A nanobody against the PIN domain nuclease from Streptomyces

The target is a PIN domain nuclease from Streptomyces, possibly shown here as one domain of a longer protein.
Target sequence: MAGQFVVYDAGALVAAQRKQGRFCLLHQTLVAARRTLLVPVPVYVQVYRADPRQHGLHVVLKAAELHRADRNIADLAARALRETGTDDAVDAIVAATAVAHRAPVVTGDEGDIRSLLEALDAFKHPVLAV
Starting nanobody, numbered sequentially along the chain: QVQLQESGGGLVQAGGSLRLSCAASGSHFSMSVTGWYRQAPGKEREFVATIISSEFTIYADSVKGRFTISRDNAKNTVYLQMNSLKPEDTAVYYCAVLTVHPGGDTKIRRYWGQGTQVTVSS

Predicted complex (target, then binder):
């Protein structure tokens, strides 16, 4: 159960919108592997504009599950921000969601996500760069 | 065009090991993802394992810890090391390659091998 989730951040969804080849291969692979694709609600808010030109994004979002952070995830995100001295709440929620579900993160910015994961003691947590 | 040749299947006793190979020709694997699938009689084809061109691998829960996927880019070959085999692993194993051409073509193309039989006896 816990190994069935993958978390997409905003950069992953931007890559989806652009139909980037590496993202497309990874996404198809994860779907074929029957992984549940989690998009945290704040990530959705960052990328979605109800724009017909976002067709690549719409296809991916239709296959994904919108994920609401609970109190435990919110507390982890706040801790990650405090420990890194940073203020990107959405990235922190991505990292916290990934830790809570033991889920790999697909991201356009591996460095920032890895820093937040390490602040949550998730060393060697899988990160899939796109 | 990609041509895939699976090998390494056979009959093995439960608890034994086999190593499957998938040799590819006619493509450049820098923009591809290779995986293994299997199909038991009367069942749908199911995902087994995949290797992304980086060091990341993904396994079906049923094989995690027993199977290892690896890749030799110089030989254009992907391997599936299958340990601790169980009768439930009996199936035809298929190699599949998903590709995107360099230069912006976003259409994903999927190529399948012909399959190799793995039979695990109790």
């Amino acid at each position: 159960m816990a190994g069935q989730f993958v978390v997409y951040d905003a950069g992953a969804l931007v890559a989806a919108q652009r139909k980037q080849g590496r993202f497309c291969l990874l996404h198809q692979t994860l779907v074929a592997a029957r992984r549940t694709l989690l998009v945290p609600v704040p990530v959705y808010v960052q990328v979605y504009r109800a724009d017909p030109r976002q067709h690549g994004l719409h296809v991916v979002l239709k296959a994904a599950e919108l994920h609401r952070a609970d109190r435990n995830i919110a507390d982890l995100a706040a801790r990650a921000l405090r420990e890194t001295g940073t203020d990107d709440a959405v990235d922190a929620i991505v990292a916290a969601t990934a830790v809570a579900h033991r889920a790999p993160v697909v991201t356009g910015d591996e460095g920032d996500i890895r820093s937040l994961l390490e602040a949550l003691d998730a060393f060697k947590h899988p990160v899939l760069a796109v | 065009q990609v041509q895939l040749q699976e090998s390494g299947g056979g009959l093995v006793q439960a608890g034994g090991s086999l190593r499957l190979s998938c040799a590819a020709s006619g493509s450049h694997f820098s923009m591809s993802v290779t995986g293994w699938y299997r199909q038991a009689p009367g069942k749908e084809r199911e995902f087994v394992a995949t290797i992304i061109s980086s060091e990341f691998t993904i396994y079906a829960d049923s094989v995690k810890g027993r199977f290892t996927i690896s890749r030799d880019n110089a030989k254009n070959t992907v391997y599936l090391q299958m340990n601790s085999l169980k009768p439930e692993d009996t199936a035809v194993y298929y190699c599949a390659v998903l590709t995107v051409h360099p230069g912006g073509d976003t259409k994903i193309r999927r190529y399948w091998g012909q399959g190799t039989q793995v039979t695990v006896s109790s």
Every structure and every outcome below is a computed prediction; no one has yet tested any of these effects at the bench.

Q: Start with two isoleucines on the binder. I58, in CDR2, packs against the target's A33, and I108, in CDR3, packs against the target's C24, L25 and Q28, all on helices. How is predicted binding affected by I58F/I108Q, which enlarges the first side chain and makes the second polar?

A: Negatively. The variant is predicted to bind worse, so neither replacement is kept. The model no longer settles on a trustworthy arrangement, and so there are no new contacts to read. One likely reason is that glutamine is a poor substitute for a greasy side chain beside C24 and L25, but the two replacements came together and the blame can't be divided.

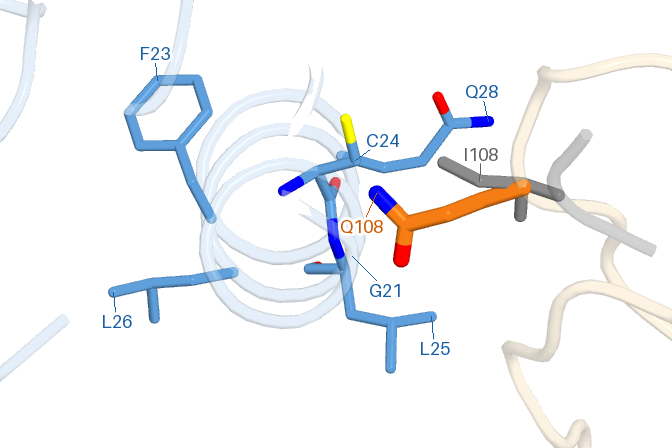
Close-up of I108Q, laid onto the earlier design's pose, with the old side chain in gray, the new one in orange and target residues including C24, L25 and Q28 in blue. Each close-up shows one of several predicted models, with close polar atoms joined by dashes; the discussion ignores those that don't recur across predictions.

Q: Now keep I58 and change I108 differently, along with a CDR1 residue. V33 packs on the target's L25 and T29; I108 still sits on C24, L25 and Q28. Is the V33G/I108H variant predicted to strengthen or weaken binding to the target?

A: Predicted to weaken it, and the best design so far stays as it was. Again no reliable pose emerges, so the fate of the contacts is unknown. Glycine has no side chain with which to cover L25, and histidine is more polar than isoleucine; either change, or both, may be costing nonpolar contact.

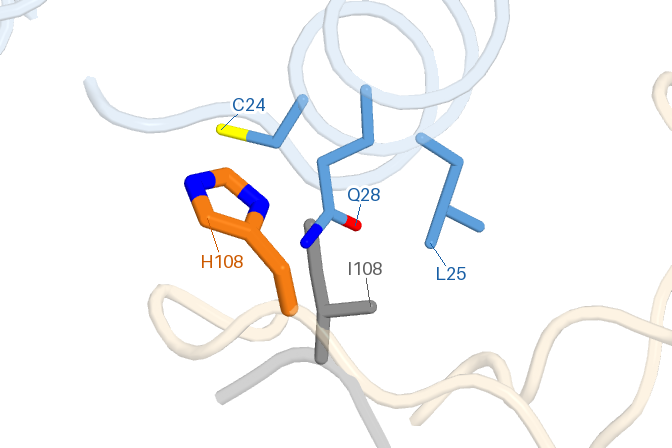
Close-up of I108H, with the target's C24, L25 and Q28.

Q: Turn to F56, in CDR2, which packs on the target's L128, and T106, in CDR3, which makes only slight contact with the target's K19. For predicted binding to the target, is the F56W/T106D variant an upgrade or a downgrade?

A: An upgrade, and both replacements are carried forward. W56 now reaches across V6, L26, L30, P104, V106, P126 and L128, while D106 packs on G21. The likely reason is size: a large aromatic ring can cover more of a mostly nonpolar surface. The aspartate may help too, since basic K19 is nearby, but the pair was never separated.

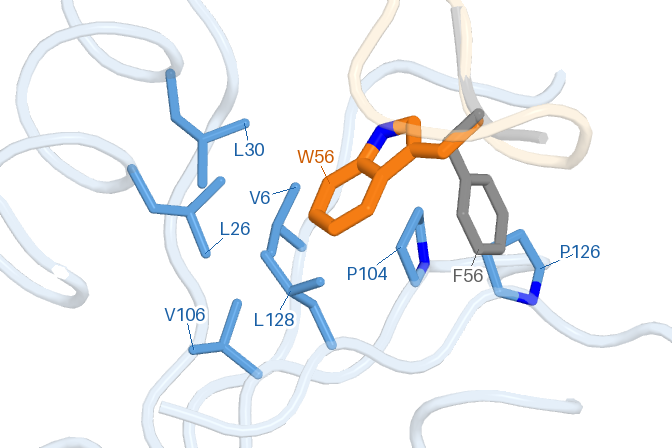
Close-up of F56W, with the old binder laid onto the new pose and target residues including V6, L30, P104, P126 and L128.

Q: That broad W56 is replaced next, by a smaller aromatic that carries a hydroxyl. With it comes a change at H28, a CDR1 residue with no steady contact to the target. Is predicted binding to the target enhanced by the H28I/W56Y variant?

A: Yes, enhanced, and I28 and Y56 both stay. Y56 itself touches less than W56 did, keeping L30, P104, P126 and L128. The gains lie beside it: the binder's I52 now packs on T29 and L128, and its E55 forms a salt bridge with R114. There are losses as well, M31 from L25 and F47 from A33. Perhaps the new pairing of opposite charges outweighs the lost ring contact. I28 still has no steady contact, so its share is unclear.

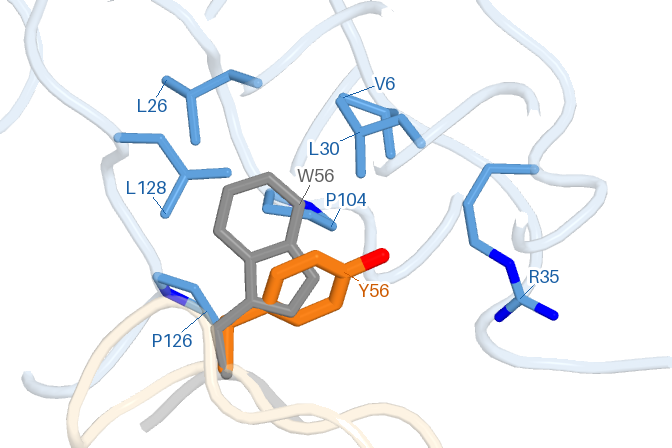
Close-up of W56Y, with target residues including L30, P104, P126 and L128.

Q: Back to CDR3, where two aspartates sit side by side. D105 has no steady contact with the target, and D106 touches G21 only lightly in the current pose. Is D105P/D106Y a predicted upgrade over the best design so far?

A: No, it's a downgrade, and both aspartates remain. P105 still contacts nothing steadily, and Y106 merely grazes C24 and Q28, although the binder's I108 gains Q28. A plausible reason is charge: the variant gives up two negative side chains in a loop that lies near the target's basic K19. Which of the two losses matters more isn't shown.

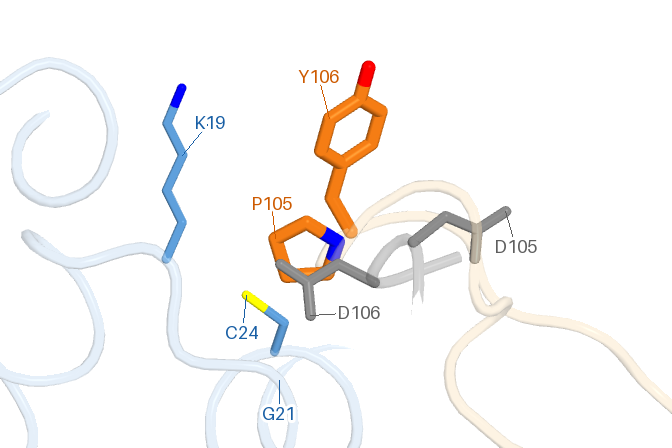
Close-up of D105P/D106Y, with the old binder laid onto the new pose and the target's K19, G21 and C24.

Q: Here is a subtle one. L98, in CDR3, packs on the target's L25, and the replacement is another nonpolar side chain of the same atom count but different shape. How should the L98I variant be ranked against the best design so far in predicted binding?

A: Below it, so L98 stays for now. I98 still packs on L25, and no other contact change accounts for the drop. The contacts simply don't explain this result; a slightly poorer fit from the different branching is possible, but it's only a guess.

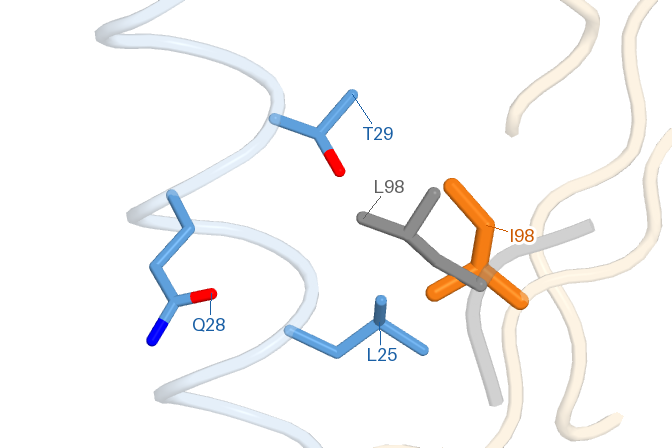
Close-up of L98I, with the target's L25, Q28 and T29.

Q: I58 comes up again, this time alone. In the current pose it packs on both A33 and the loop residue R35 of the target. How is predicted binding affected by I58N, which puts a polar side chain there?

A: Negatively, and by a large margin; I58 stays. N58 keeps A33 and even gains a hydrogen bond to R35. Other contacts appear too, including one between Y56 and R35, but E55 loses both its salt bridge with R114 and its packing on P126. The likely lesson is that one new hydrogen bond doesn't repay the nonpolar contact and the neighboring salt bridge that go missing.

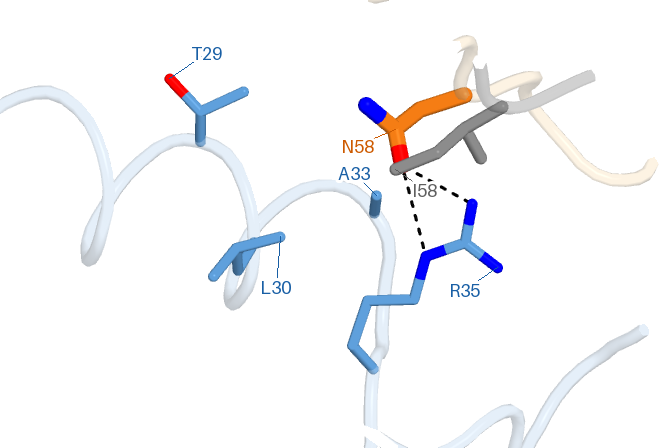
Close-up of I58N, with the target's T29, L30, A33 and R35.

Q: What if the side chains in this part of CDR2 stay nonpolar but change size? I52 packs on the target's T29 and L128, and I58 on A33 and R35. Is the I52V/I58F variant predicted to strengthen or weaken binding to the target?

A: Predicted to weaken it, and severely, so both isoleucines stay. The model gives no dependable pose for the pair. Since both new side chains are nonpolar, size is the natural suspect: valine is smaller than isoleucine and phenylalanine is bulkier. Which of them does the harm can't be told from this variant.

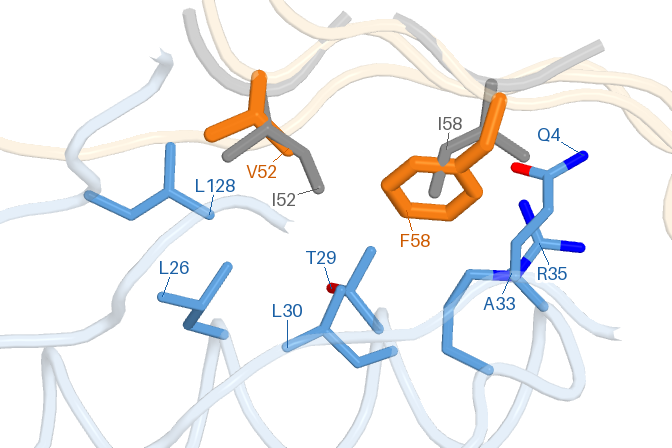
Close-up of I52V/I58F, with target residues including L26, T29, A33, R35 and L128.

Q: I108 has already been swapped for polar side chains. Now it becomes a large aromatic, on its own. The isoleucine currently packs on the target's C24 and L25. For predicted binding to the target, is the I108F variant an upgrade or a downgrade?

A: A downgrade, and I108 stays. Yet F108 keeps C24 and L25 and adds Q28, so the local contacts look richer, not poorer. They don't explain the result. The larger ring may be crowded by its surroundings in this version of the binder, but that is an inference.

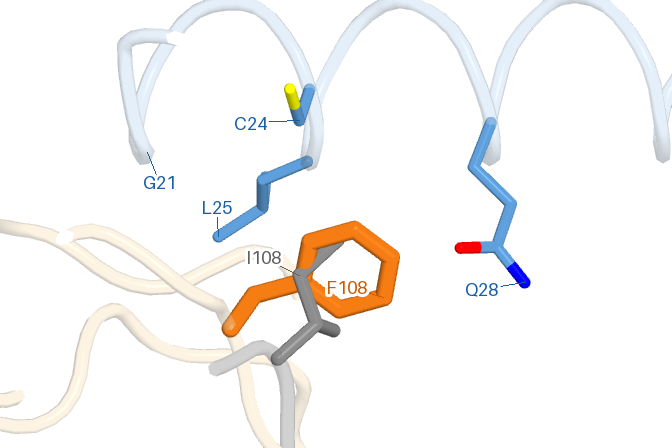
Close-up of I108F, with the target's G21, C24, L25 and Q28.

Q: T99, also in CDR3, only brushes the target's L25. Alanine is smaller and lacks the hydroxyl. Is predicted binding to the target enhanced by the T99A variant?

A: No, diminished, and T99 stays. A99 brushes L25 just as lightly as before, so the interface gives no reason for the drop. It's a useful reminder that a residue with little visible contact isn't automatically free to change.

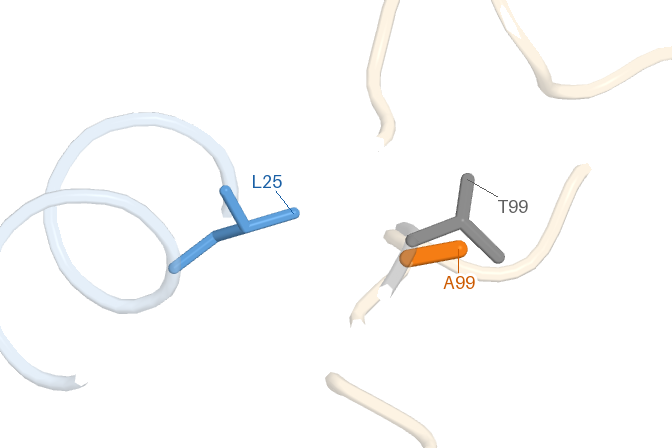
Close-up of T99A, with the target's L25.

Q: Take two nonpolar positions together. V33 in CDR1 packs on the target's L25 and T29, and I52 in CDR2 packs on T29 and L128. One gets a larger nonpolar side chain, the other a polar one. Is V33I/I52N a predicted upgrade over the best design so far?

A: No, it's a downgrade, and a large one; V33 and I52 both stay. The model finds no convincing pose. Asparagine is polar where I52 had been meeting L128, which probably hurts, though the extra bulk at position 33 could contribute.

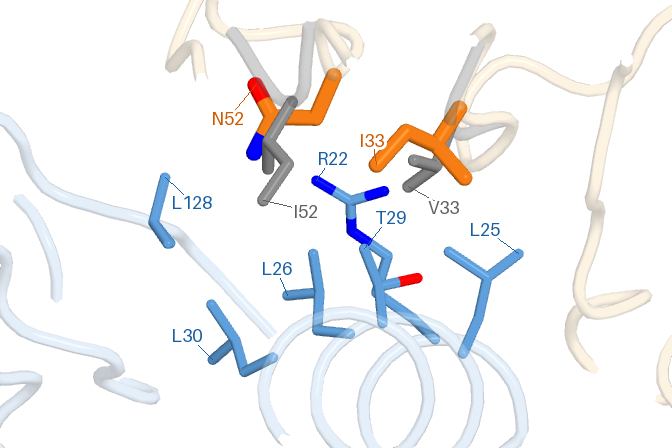
Close-up of V33I/I52N, laid onto the earlier design's pose, with target residues including L25, T29, L30 and L128.

Q: Now two residues near L25 change at once. M31, in CDR1, lightly touches the target's R22 and L25, and L98, in CDR3, packs on L25. How should the M31D/L98G variant be ranked against the best design so far in predicted binding?

A: Above it, so D31 and G98 are both carried forward. D31 still touches R22 lightly, and G98 only grazes L25. Elsewhere the binder's F47 packs on A33, T50 packs on T29, and R110 forms a hydrogen bond to Q28, while E55 loses R114 and P126. An acidic side chain near basic R22 is a sensible match of charge, and may be part of the reason. Neither replacement has been tried alone, so the credit stays shared.

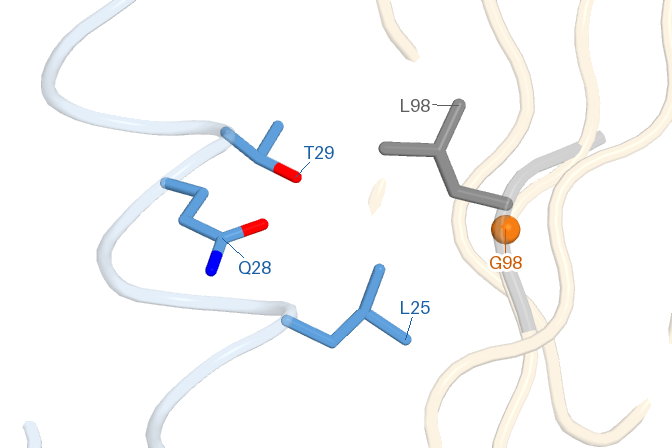
Close-up of L98G, with the target's L25, Q28 and T29.

Q: Two polar CDR3 contacts are up next. The side chain of D106 hydrogen-bonds to the backbone of the target's G21, and R110 hydrogen-bonds to Q28. How is predicted binding affected by D106I/R110K?

A: Negatively, and strongly; D106 and R110 stay. I106 packs on K19 instead, and K110 has no steady contact with the target, so both hydrogen bonds disappear. Isoleucine can't replace the aspartate's charge or its side-chain hydrogen bond, which likely matters here. Lysine keeps the positive charge of arginine but not the contact. The two effects remain tangled.

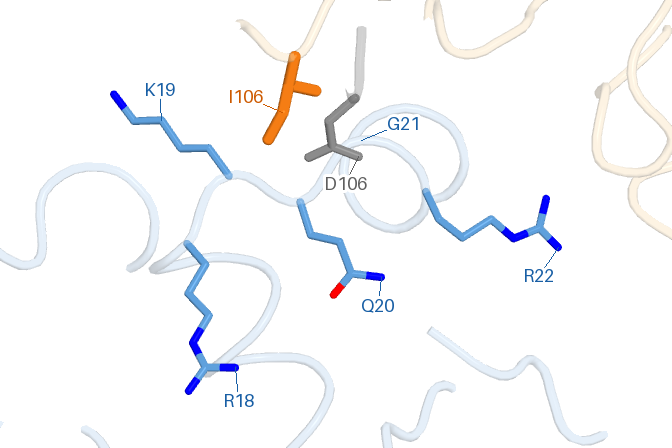
Close-up of D106I, with target residues including K19, Q20, G21 and R22.

Q: Would a negative charge at position 58 suit the target's R35? I58 packs on A33 and R35, and D106 hydrogen-bonds to the backbone of G21. Is the I58E/D106E variant, with a second glutamate in CDR3, predicted to strengthen or weaken binding to the target?

A: Predicted to weaken it, so I58 and D106 stay. The expected salt bridge between E58 and R35 does form, and E106 keeps its bond to G21's backbone while packing on Q20. But E58 no longer packs on A33, and I52 loses T29. Probably the charge pairing doesn't make up for lost nonpolar contact, although the longer acid at 106 may also play a part.

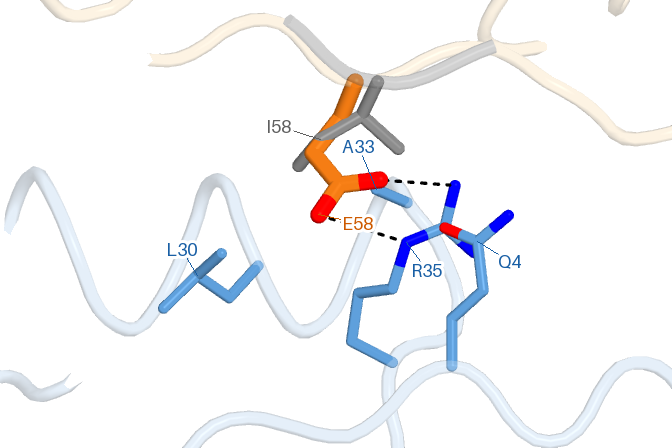
Close-up of I58E, with the target's Q4, L30, A33 and R35.

Q: Here a replacement returns in a changed setting. I108 again packs on the target's C24 and L25, but its binder neighbors now include D31 and G98. For predicted binding to the target, is the I108F variant an upgrade or a downgrade this time?

A: An upgrade, and F108 is carried forward. It packs on C24, L25 and Q28, the same trio as in the earlier attempt. What differs is the rest: E55 regains its salt bridge with R114 and its packing on P126, and D106 packs on Q20, while Y56 gives up L30. Glycine at 98 is much smaller than leucine, so it may leave room for the ring. That fits both outcomes, but it's still an inference.

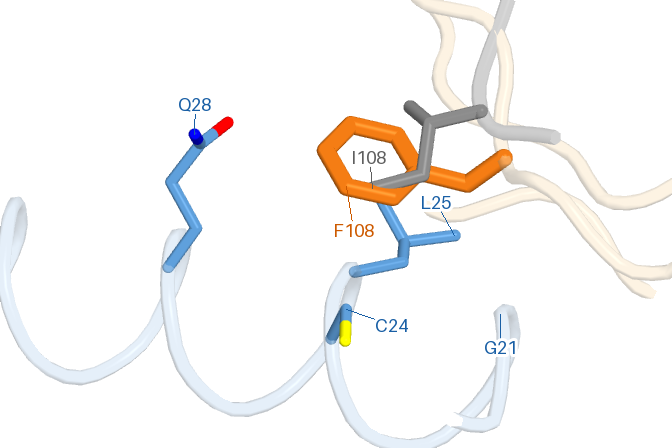
Close-up of I108F, with the target's G21, C24, L25 and Q28.

Q: Consider T50, in CDR2, which packs on the target's T29, and V100, in CDR3, which packs on G21. One becomes larger and nonpolar, the other long and positively charged. Is predicted binding to the target enhanced by the T50L/V100K variant?

A: No, strongly diminished, and T50 and V100 stay. L50 still packs on T29, but K100 has no steady contact, and the whole pose shifts. F47 and I58 move onto T29, while V33 and I52 lose it and F47 leaves A33. A positive charge is a doubtful choice beside G21, whose neighbor R22 is also positive; the added bulk at position 50 may matter as well.

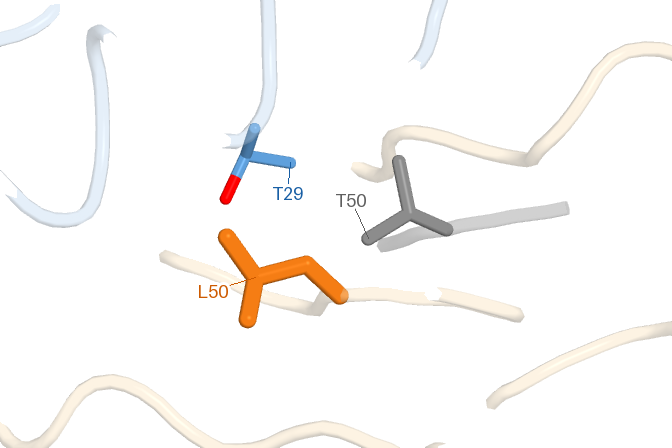
Close-up of T50L, with the target's T29.

The overall best is therefore the design that gained F108. It carries H28I, M31D, F56Y, L98G, T106D and I108F relative to the start, and is predicted to bind far better than the starting nanobody.
Final sequence: QVQLQESGGGLVQAGGSLRLSCAASGSIFSDSVTGWYRQAPGKEREFVATIISSEYTIYADSVKGRFTISRDNAKNTVYLQMNSLKPEDTAVYYCAVGTVHPGGDDKFRRYWGQGTQVTVSS

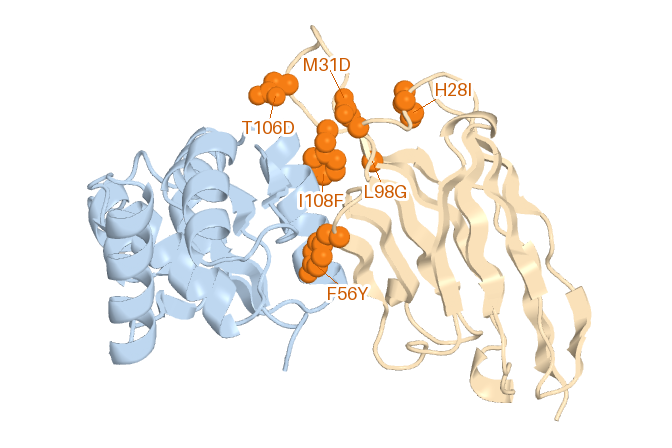
The whole final complex, with the target in pale blue, the binder in pale orange and the side chains that differ from the start as orange spheres.

So what does this target want from a binder? The predictions favor nonpolar side chains over its helical surface. V33 covers L25 and T29, I52 covers T29, L30 and L128, and I58 covers A33 and R35. At 58, asparagine alone is predicted to be much worse, and phenylalanine and glutamate also fared badly, though always with a partner. Position 56 favors an aromatic: tryptophan and then tyrosine each came with a predicted gain, again in pairs.

Position 108 wants a nonpolar side chain facing C24, L25 and Q28, but the best size depends on its neighbors. Phenylalanine is favored only once D31 and G98 are present. Glutamine and histidine came with losses, each in a pair.

Polar groups belong at the edges. E55 pairs with R114, D106 bonds to the backbone of G21, and R110 bonds to Q28 and T29. An acid at 106 looks suitable, with aspartate the safer choice, since tyrosine, isoleucine and glutamate all appeared in weaker variants. At 31, aspartate is compatible with nearby R22, and its backbone hydrogen-bonds there.

What to avoid, as far as the predictions go, is trading nonpolar contact at 58 for a polar bond to R35, or placing a positive charge at 100. And treat quiet positions such as 99 with care: contacts alone don't always foretell the outcome.